Client: My target is a recombinase family protein from Vagococcus, possibly just one domain of it: MASYGYIKKTSEMTKIIEQVNTISQYEVANIFIDDDNTSVEFQVLYESLEKGDSLVITSLSVFEQTLRQLEELFLKLHELNIRLIIVNEGIDTSESSSSNYFRIMLDLVQMEKVVAKQLTLKRMAKARENGIVGGRPSLAQKVIDEIIYLRKQHKKSIRQIASECDVSVGSVYKYVTQNEELNTIVSEKEEFGVR

The starting design is an 84-residue minibinder: MSREEKLARIADAFELVLQLIQAMYDQGDDKNVEHFIQALIRIRKIFEKEGVPRSKLLEILREGAKENTSEEVAEIVMKRVLEA

In silico complex, binder last:
Amino acid sequence: MASYGYIKKTSEMTKIIEQVNTISQYEVANIFIDDDNTSVEFQVLYESLEKGDSLVITSLSVFEQTLRQLEELFLKLHELNIRLIIVNEGIDTSESSSSNYFRIMLDLVQMEKVVAKQLTLKRMAKARENGIVGGRPSLAQKVIDEIIYLRKQHKKSIRQIASECDVSVGSVYKYVTQNEELNTIVSEKEEFGVR
Amino acid sequence: MSREEKLARIADAFELVLQLIQAMYDQGDDKNVEHFIQALIRIRKIFEKEGVPRSKLLEILREGAKENTSEEVAEIVMKRVLEA
């Protein structure tokens, strides 16, 4: 079992000072240091990690990655039961107060993926609504929702829907076609969970 | 990790701290000069406990100081680290 420190040399000297002072207080087998624009030494450290090792950092920001980009790291640290110490956040995954840290972070990554998908669908729906403007005046949204419901749930023809909703065949065709185009885009994009 | 890879990373750690000491010395920031001298002493002691001979660590530190600090700062650092 070995303990390692990691330092990212940022352009901000106060953050470099903080990292040096913090990491130097831990008994580590080695210290890996990257310049601001590289992760070469971190990749060596990452590949060197073995079950039960420890990693000491001042802040997650040393990785300069989004939470989603850190998913692979958290998976590996969790699988190998790595003790992660994040000094500025008061995290030590060997302590009971932080023993679920990796699971919580991985759940947050999954939640971020779900929210990103929901926002994409919302933007596509707004683009469709805005693209309806022109030609015949726009229908009330409740009528549009009924048209789509009858198409999706009851699989009615465009003519049947036009008759039932008292709307022109052209209008029904317009809304059904736009909805099917959006659903095709959504179906072709898959979001994968952390699992 | 090979012994040479470990020693190279120790040299990189010393180099970083020495560069900070020189920068703080140039700015007249005596408080941070002292803090980083203490950091060097702690780092030396940590690696001694990990089995690296003190003489080897001092050799690496001296080479790092030669490359990264003025002669004046190198003399100050080596005296302080030797005394501890």

How does it sit on the target?

Consultant: Every structure and outcome here is a computed prediction, with no laboratory measurement behind it. The binder docks through two helices. On helix 1, Leu16, Leu20 and Met24 cover a largely hydrophobic patch that includes the target's Ile7, Met13, Ile16, Val20 and Ile33, while Arg9 forms a salt bridge with target Glu41. On helix 2, Phe36 meets target Ile17 and Val20, Arg42 hydrogen-bonds to target Ser24, and Lys49 pairs with Glu27 in a target loop.

Client: What does Arg42Gln do in the binder?

Consultant: Predicted affinity decreases. Arg42 reaches from helix 2 to hydrogen-bond with target Ser24. Glutamine can also donate hydrogen bonds, but it is shorter and uncharged, so it may fall short. The mutant has no reliable pose to confirm this, and the starting design remains the running best.

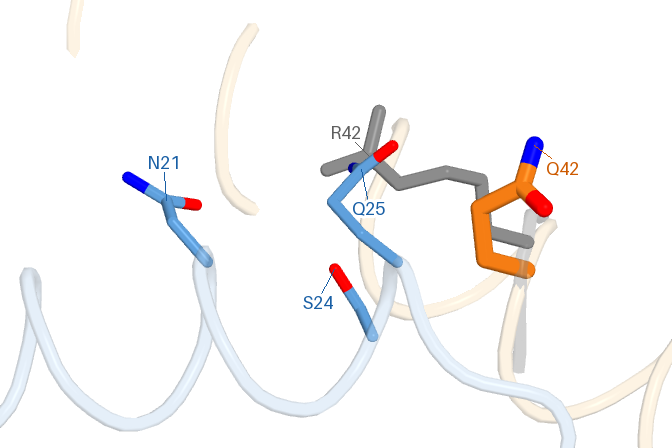
Arg42Gln is shown near target Asn21, Ser24 and Gln25, with the old side chain gray, the new one orange and the target's residues blue. Each close-up shows one of several predicted models, with close polar atoms joined by dashes; some don't hold up in repeat predictions, and the text doesn't count them.

Client: How about Arg9Phe together with Leu16Met?

Consultant: The pair is expected to hurt. On helix 1, Arg9 lies against target Asn30 and Phe32 and pairs with Glu41, while Leu16 nestles among target Ile7, Lys9, Val20 and Ile33. Phenylalanine cannot form a salt bridge, and methionine swaps a branched shape for a flexible one. Either could be responsible, and where they settle is uncertain.

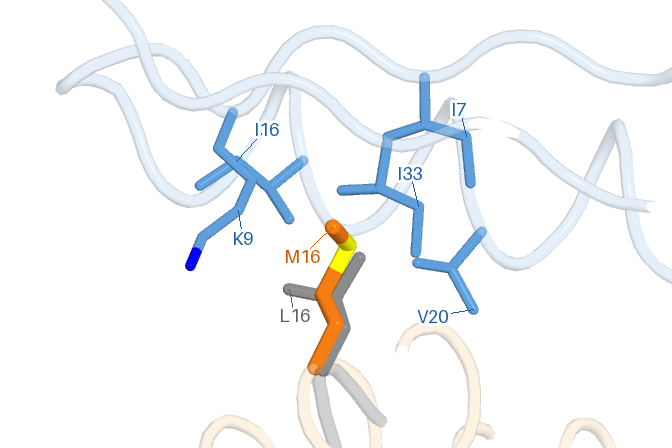
Leu16Met is overlaid on the earlier design's pose, among target Ile7, Lys9, Ile16, Val20 and Ile33.

Client: And Ala13Ser?

Consultant: Predicted binding is reduced. Ala13, on helix 1, just grazes the target's strand residues Ile31 and Ile33. Serine's placement is unclear, but a hydroxyl beside those hydrocarbon side chains might give up water without finding a partner in return.

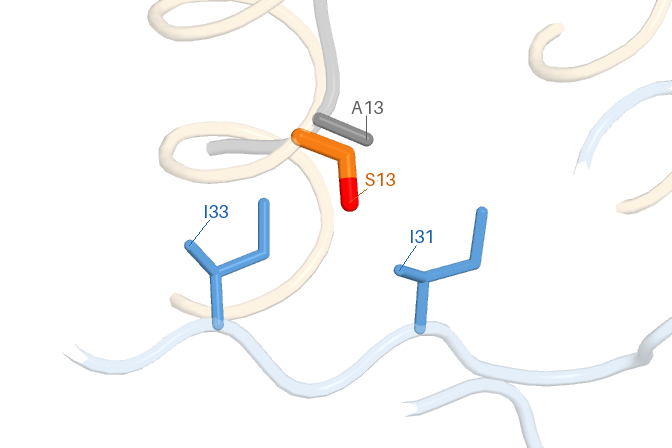
Ala13Ser appears beside target Ile31 and Ile33.

Client: What happens with Phe36His?

Consultant: It is predicted to be harmful. The phenylalanine on helix 2 rests on target Ile17 and Val20. Histidine keeps a flat ring but adds polar nitrogens, which probably suit this greasy surface poorly. No dependable arrangement emerges for the mutant, so the starting design stays.

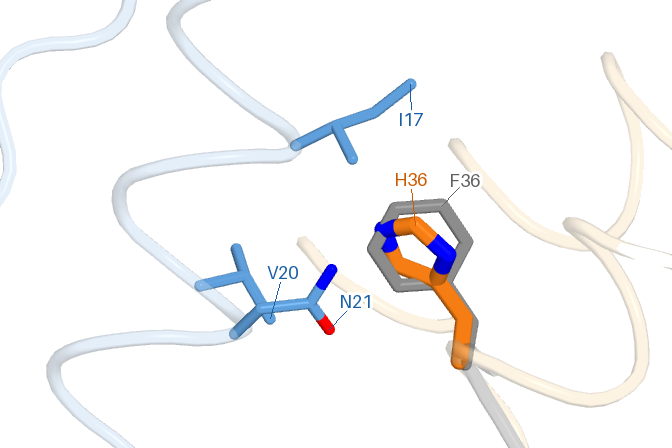
Phe36His is superimposed on the earlier pose, with target Ile17, Val20 and Asn21.

Client: What about combining Lys6Arg and Phe47Met?

Consultant: Predicted affinity increases greatly, and both replacements enter the running best. On helix 1, Lys6 has a backbone hydrogen bond with target Asn30, whereas Arg6 only brushes that residue. On helix 2, Phe47 leans on target Asn30, whereas Met47 lies against Ala29.

Elsewhere, binder Leu16 gains target Ile16, and binder Met24 gains target Ile17. The binder's Met1 and Arg9 leave Asn30, and its Arg42 now bonds to the backbone of target Ser24. A pliable methionine may let the helices settle more snugly on the hydrophobic patch, but neither replacement appears alone, so the credit cannot be divided.

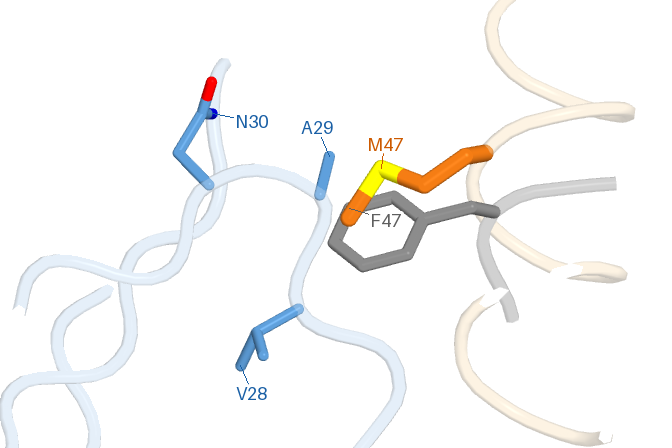
Phe47Met is drawn with target Val28, Ala29 and Asn30.

Client: On that new background, what does Arg9Ser do?

Consultant: It is predicted to diminish binding sharply. Arg9 lies along target Phe32 and offers its positive tip to Glu41. Serine is neutral and much shorter, so it presumably loses both the packing and the salt bridge, although the mutant cannot be placed with confidence.

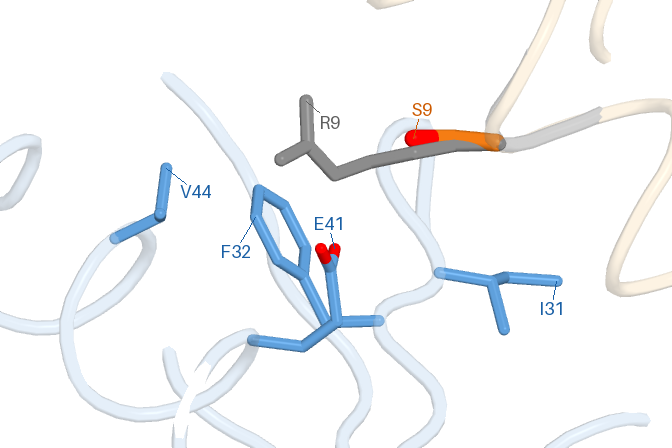
Arg9Ser is laid onto the earlier pose, near target Ile31, Phe32, Glu41 and Val44.

Client: And Leu16Trp with Arg42Val?

Consultant: Together they are expected to hurt badly. In the running best, Leu16 is surrounded by target Ile7, Lys9, Ile16, Val20 and Ile33, and Arg42 bonds to the backbone of target Ser24. Tryptophan may be too bulky for that hollow, and valine's side chain cannot hydrogen-bond. With two changes and an unresolved pose, the blame stays shared.

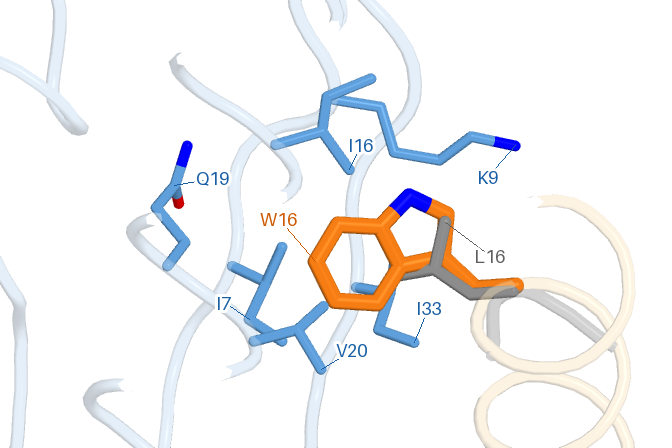
Leu16Trp is overlaid on the earlier pose, amid target Ile7, Lys9, Ile16, Gln19, Val20 and Ile33.

Client: How does Leu20Tyr fare?

Consultant: Predicted affinity decreases steeply. Leu20, on helix 1, fits against the target helix at Met13, Ile16, Ile17 and Val20. Tyrosine brings a larger, rigid ring and a hydroxyl to this nonpolar face. Crowding or a buried polar group is a plausible cause, but there is no trustworthy structure to check.

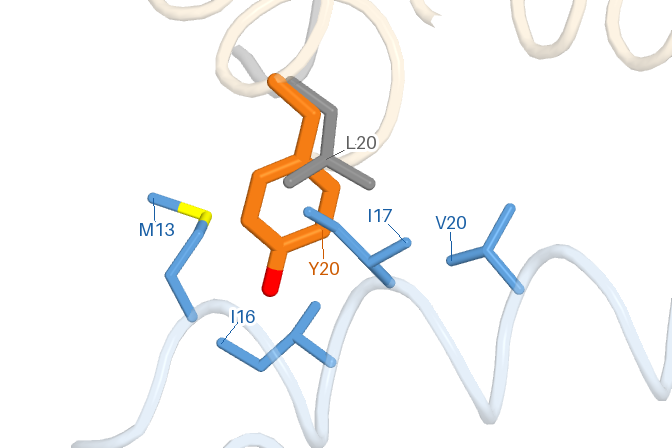
Leu20Tyr is set on the earlier pose, against target Met13, Ile16, Ile17 and Val20.

Client: What is the prediction for Met24Gln?

Consultant: Predicted binding is greatly reduced. Met24, further along helix 1, presses against target Ile17, while glutamine makes only glancing contact. The two side chains are similar in length, which suggests that the trouble lies in trading a nonpolar thioether for an amide that prefers water.

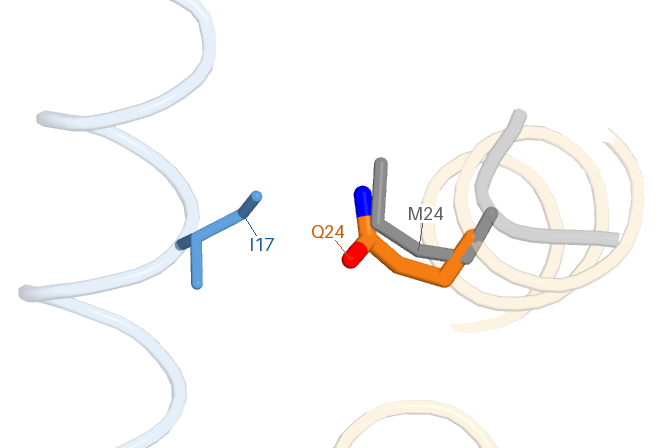
Met24Gln is shown next to target Ile17.

Client: And Ala39Glu?

Consultant: This replacement is predicted to be very harmful. Ala39 on helix 2 only skims target Ser24, yet a light contact need not mean spare room. Glutamate may force bulk and charge into a narrow gap, though the mutant's docking is too uncertain to show it.

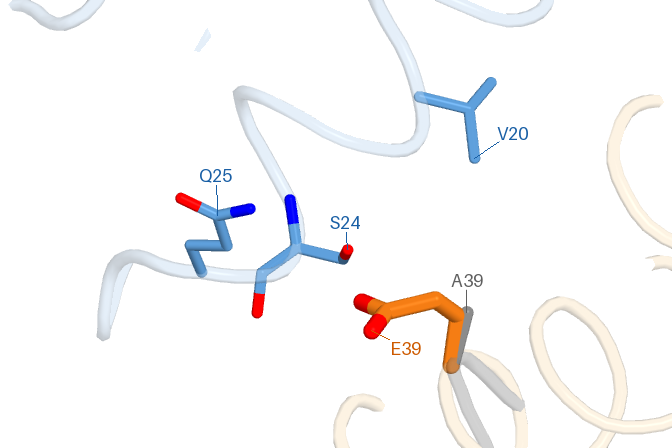
Ala39Glu is superimposed on the earlier pose, by target Val20, Ser24 and Gln25.

Client: What does Arg9Met give?

Consultant: A large decrease in predicted affinity. Methionine could in principle mimic arginine's long stem against target Phe32, but it has no charge to offer Glu41. Its actual contacts are unresolved, so I can only infer that a long side chain is not enough here.

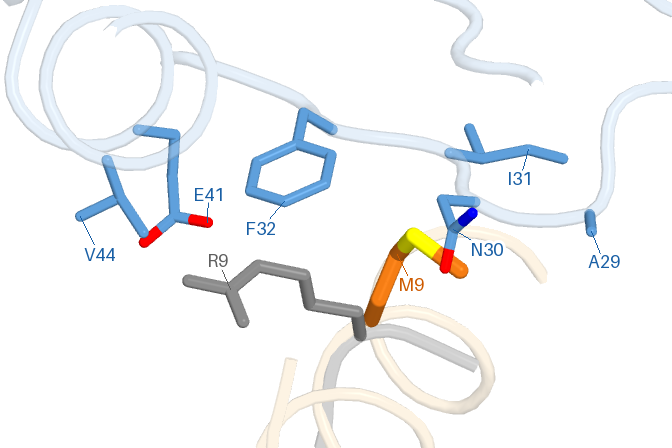
Arg9Met is laid onto the earlier pose, with target Ala29, Asn30, Ile31, Phe32, Glu41 and Val44.

Client: How about Glu50Asn?

Consultant: It is predicted to boost binding strongly, and it joins the running best. Old and new side chains alike rest on Ala29 in the target's loop, while the binder's Met47, nearby on helix 2, gains contact with target Ile31. That small shift hardly explains so large an effect. Removing a negative charge near the loop that carries target Glu27 might contribute.

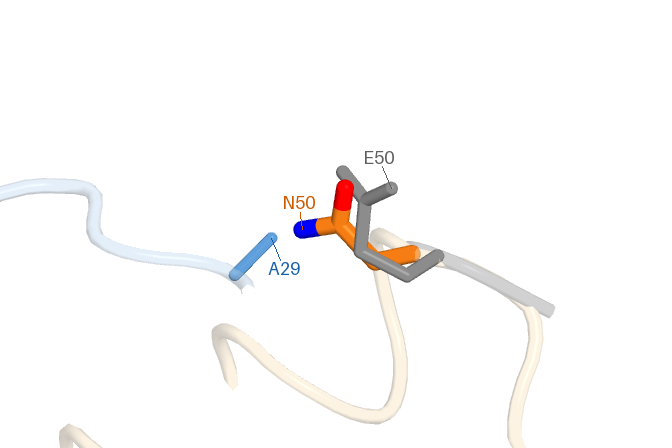
Glu50Asn appears alongside target Ala29.

Client: What happens with Phe36Leu?

Consultant: Predicted binding is improved, so this replacement is carried forward too. Leucine keeps the contacts with target Ile17 and Val20 and drops the one the ring makes with Asn21. The binder's Met1, Val17 and Ala23 pick up target Asn30, Val20 and Met13, respectively. Meanwhile, binder Leu20 loses target Val20, and Arg42 loses its bond to the target's Ser24 backbone. Taken with the histidine mutant, this suggests that being nonpolar matters more here than having a ring.

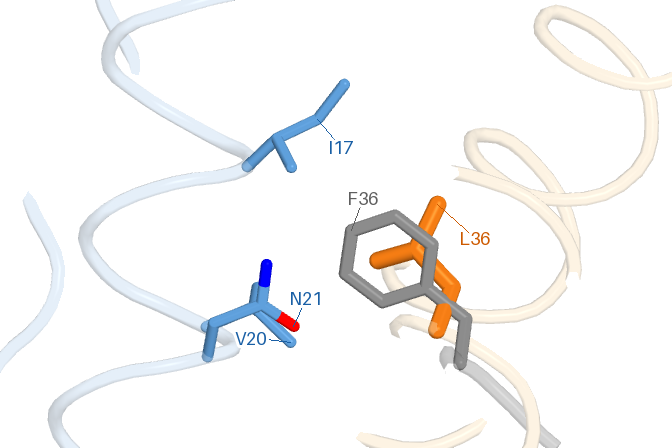
Phe36Leu is drawn with target Ile17, Val20 and Asn21.

Client: And Arg9Met paired with Ala39Val?

Consultant: That combination is expected to hurt considerably. Arg9 still engages target Phe32 and Glu41, and Ala39 sits lightly against target Val20, Asn21 and Ser24. The mutant has no convincing bound arrangement. Arg9Met alone is already very unfavorable on an earlier background, so the missing salt bridge could suffice, and whether valine's branching adds a penalty is unknown.

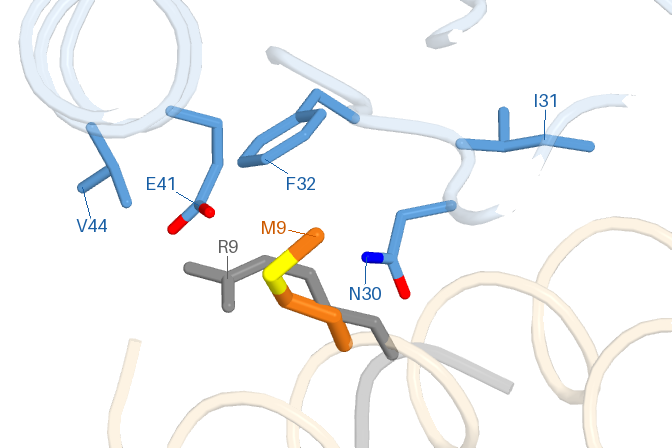
Arg9Met is shown near target Asn30, Ile31, Phe32, Glu41 and Val44.

Client: What about Arg9Glu?

Consultant: Predicted affinity decreases markedly. Glutamate still lies against target Phe32, but it puts a negative charge close to Glu41, where arginine makes a salt bridge. Binder Met1 also loses target Asn30. Since the Phe32 contact survives, the switch from attraction to repulsion is the likeliest explanation.

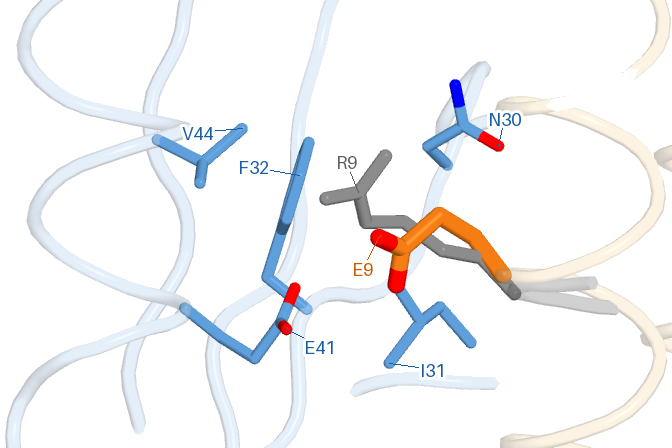
Arg9Glu appears with target Asn30, Ile31, Phe32, Glu41 and Val44.

Client: How does Leu16Ala fare?

Consultant: It is predicted to diminish binding. Leucine fills the space among target Ile7, Lys9, Ile16, Val20 and Ile33, whereas alanine scarcely reaches Ile33. Binder Met47 also comes away from target Ile31. A lone methyl group probably leaves the hollow underfilled, and the running best keeps its leucine.

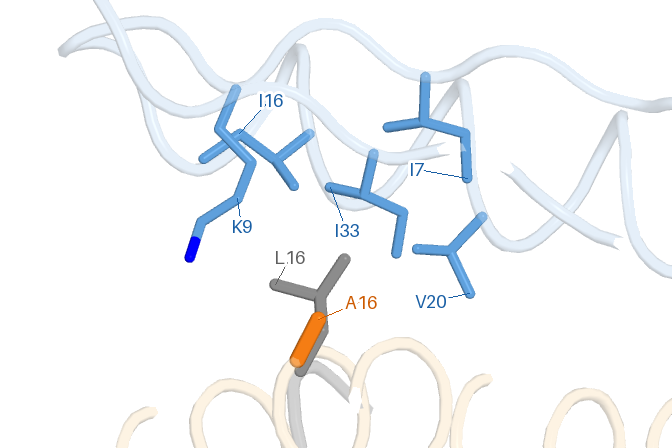
Leu16Ala is shown among target Ile7, Lys9, Ile16, Val20 and Ile33.

Client: Which design comes out best overall?

Consultant: The one carrying Lys6Arg, Phe36Leu, Phe47Met and Glu50Asn. Its predicted binding is far better than the starting design's, and its interface is modelled with confidence. Its sequence is: MSREERLARIADAFELVLQLIQAMYDQGDDKNVEHLIQALIRIRKIMEKNGVPRSKLLEILREGAKENTSEEVAEIVMKRVLEA

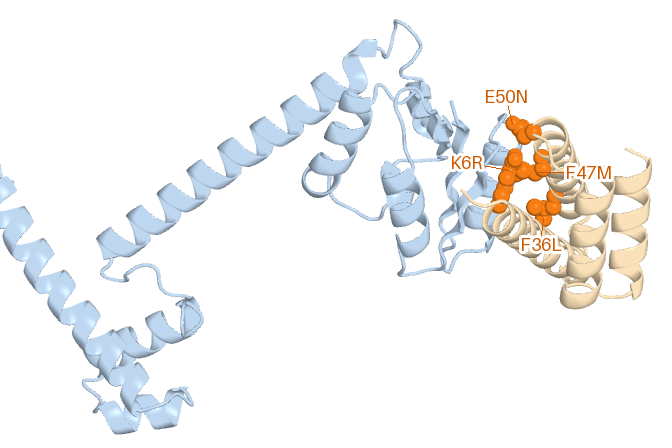
The whole final complex is shown with the target pale blue, the binder pale orange and the side chains that differ from the start as orange spheres.

Client: So what does this target want from a binder?

Consultant: The predictions favor a nonpolar core of moderately sized side chains. Binder Leu16 fills the hollow around target Ile7 and Ile33, while Leu20, Met24 and Leu36, supported by Val17 and Ala23, cover the target's Met13, Ile16, Ile17 and Val20. Beside that core, they favor a long, positive side chain at binder position 9, where arginine serves both target Phe32 and Glu41.

Along helix 2, the favored design keeps Arg42 hydrogen-bonded to target Ser24 and Lys49 paired with target Glu27. It places flexible Met47, introduced together with Arg6, against target Ala29 and Ile31, and neutral Asn50 against Ala29.

The predictions argue against removing or reversing the charge at binder position 9, putting polar groups at 13, 24 or 36, shrinking Leu16, and placing tyrosine at 20, glutamate at 39 or glutamine at 42.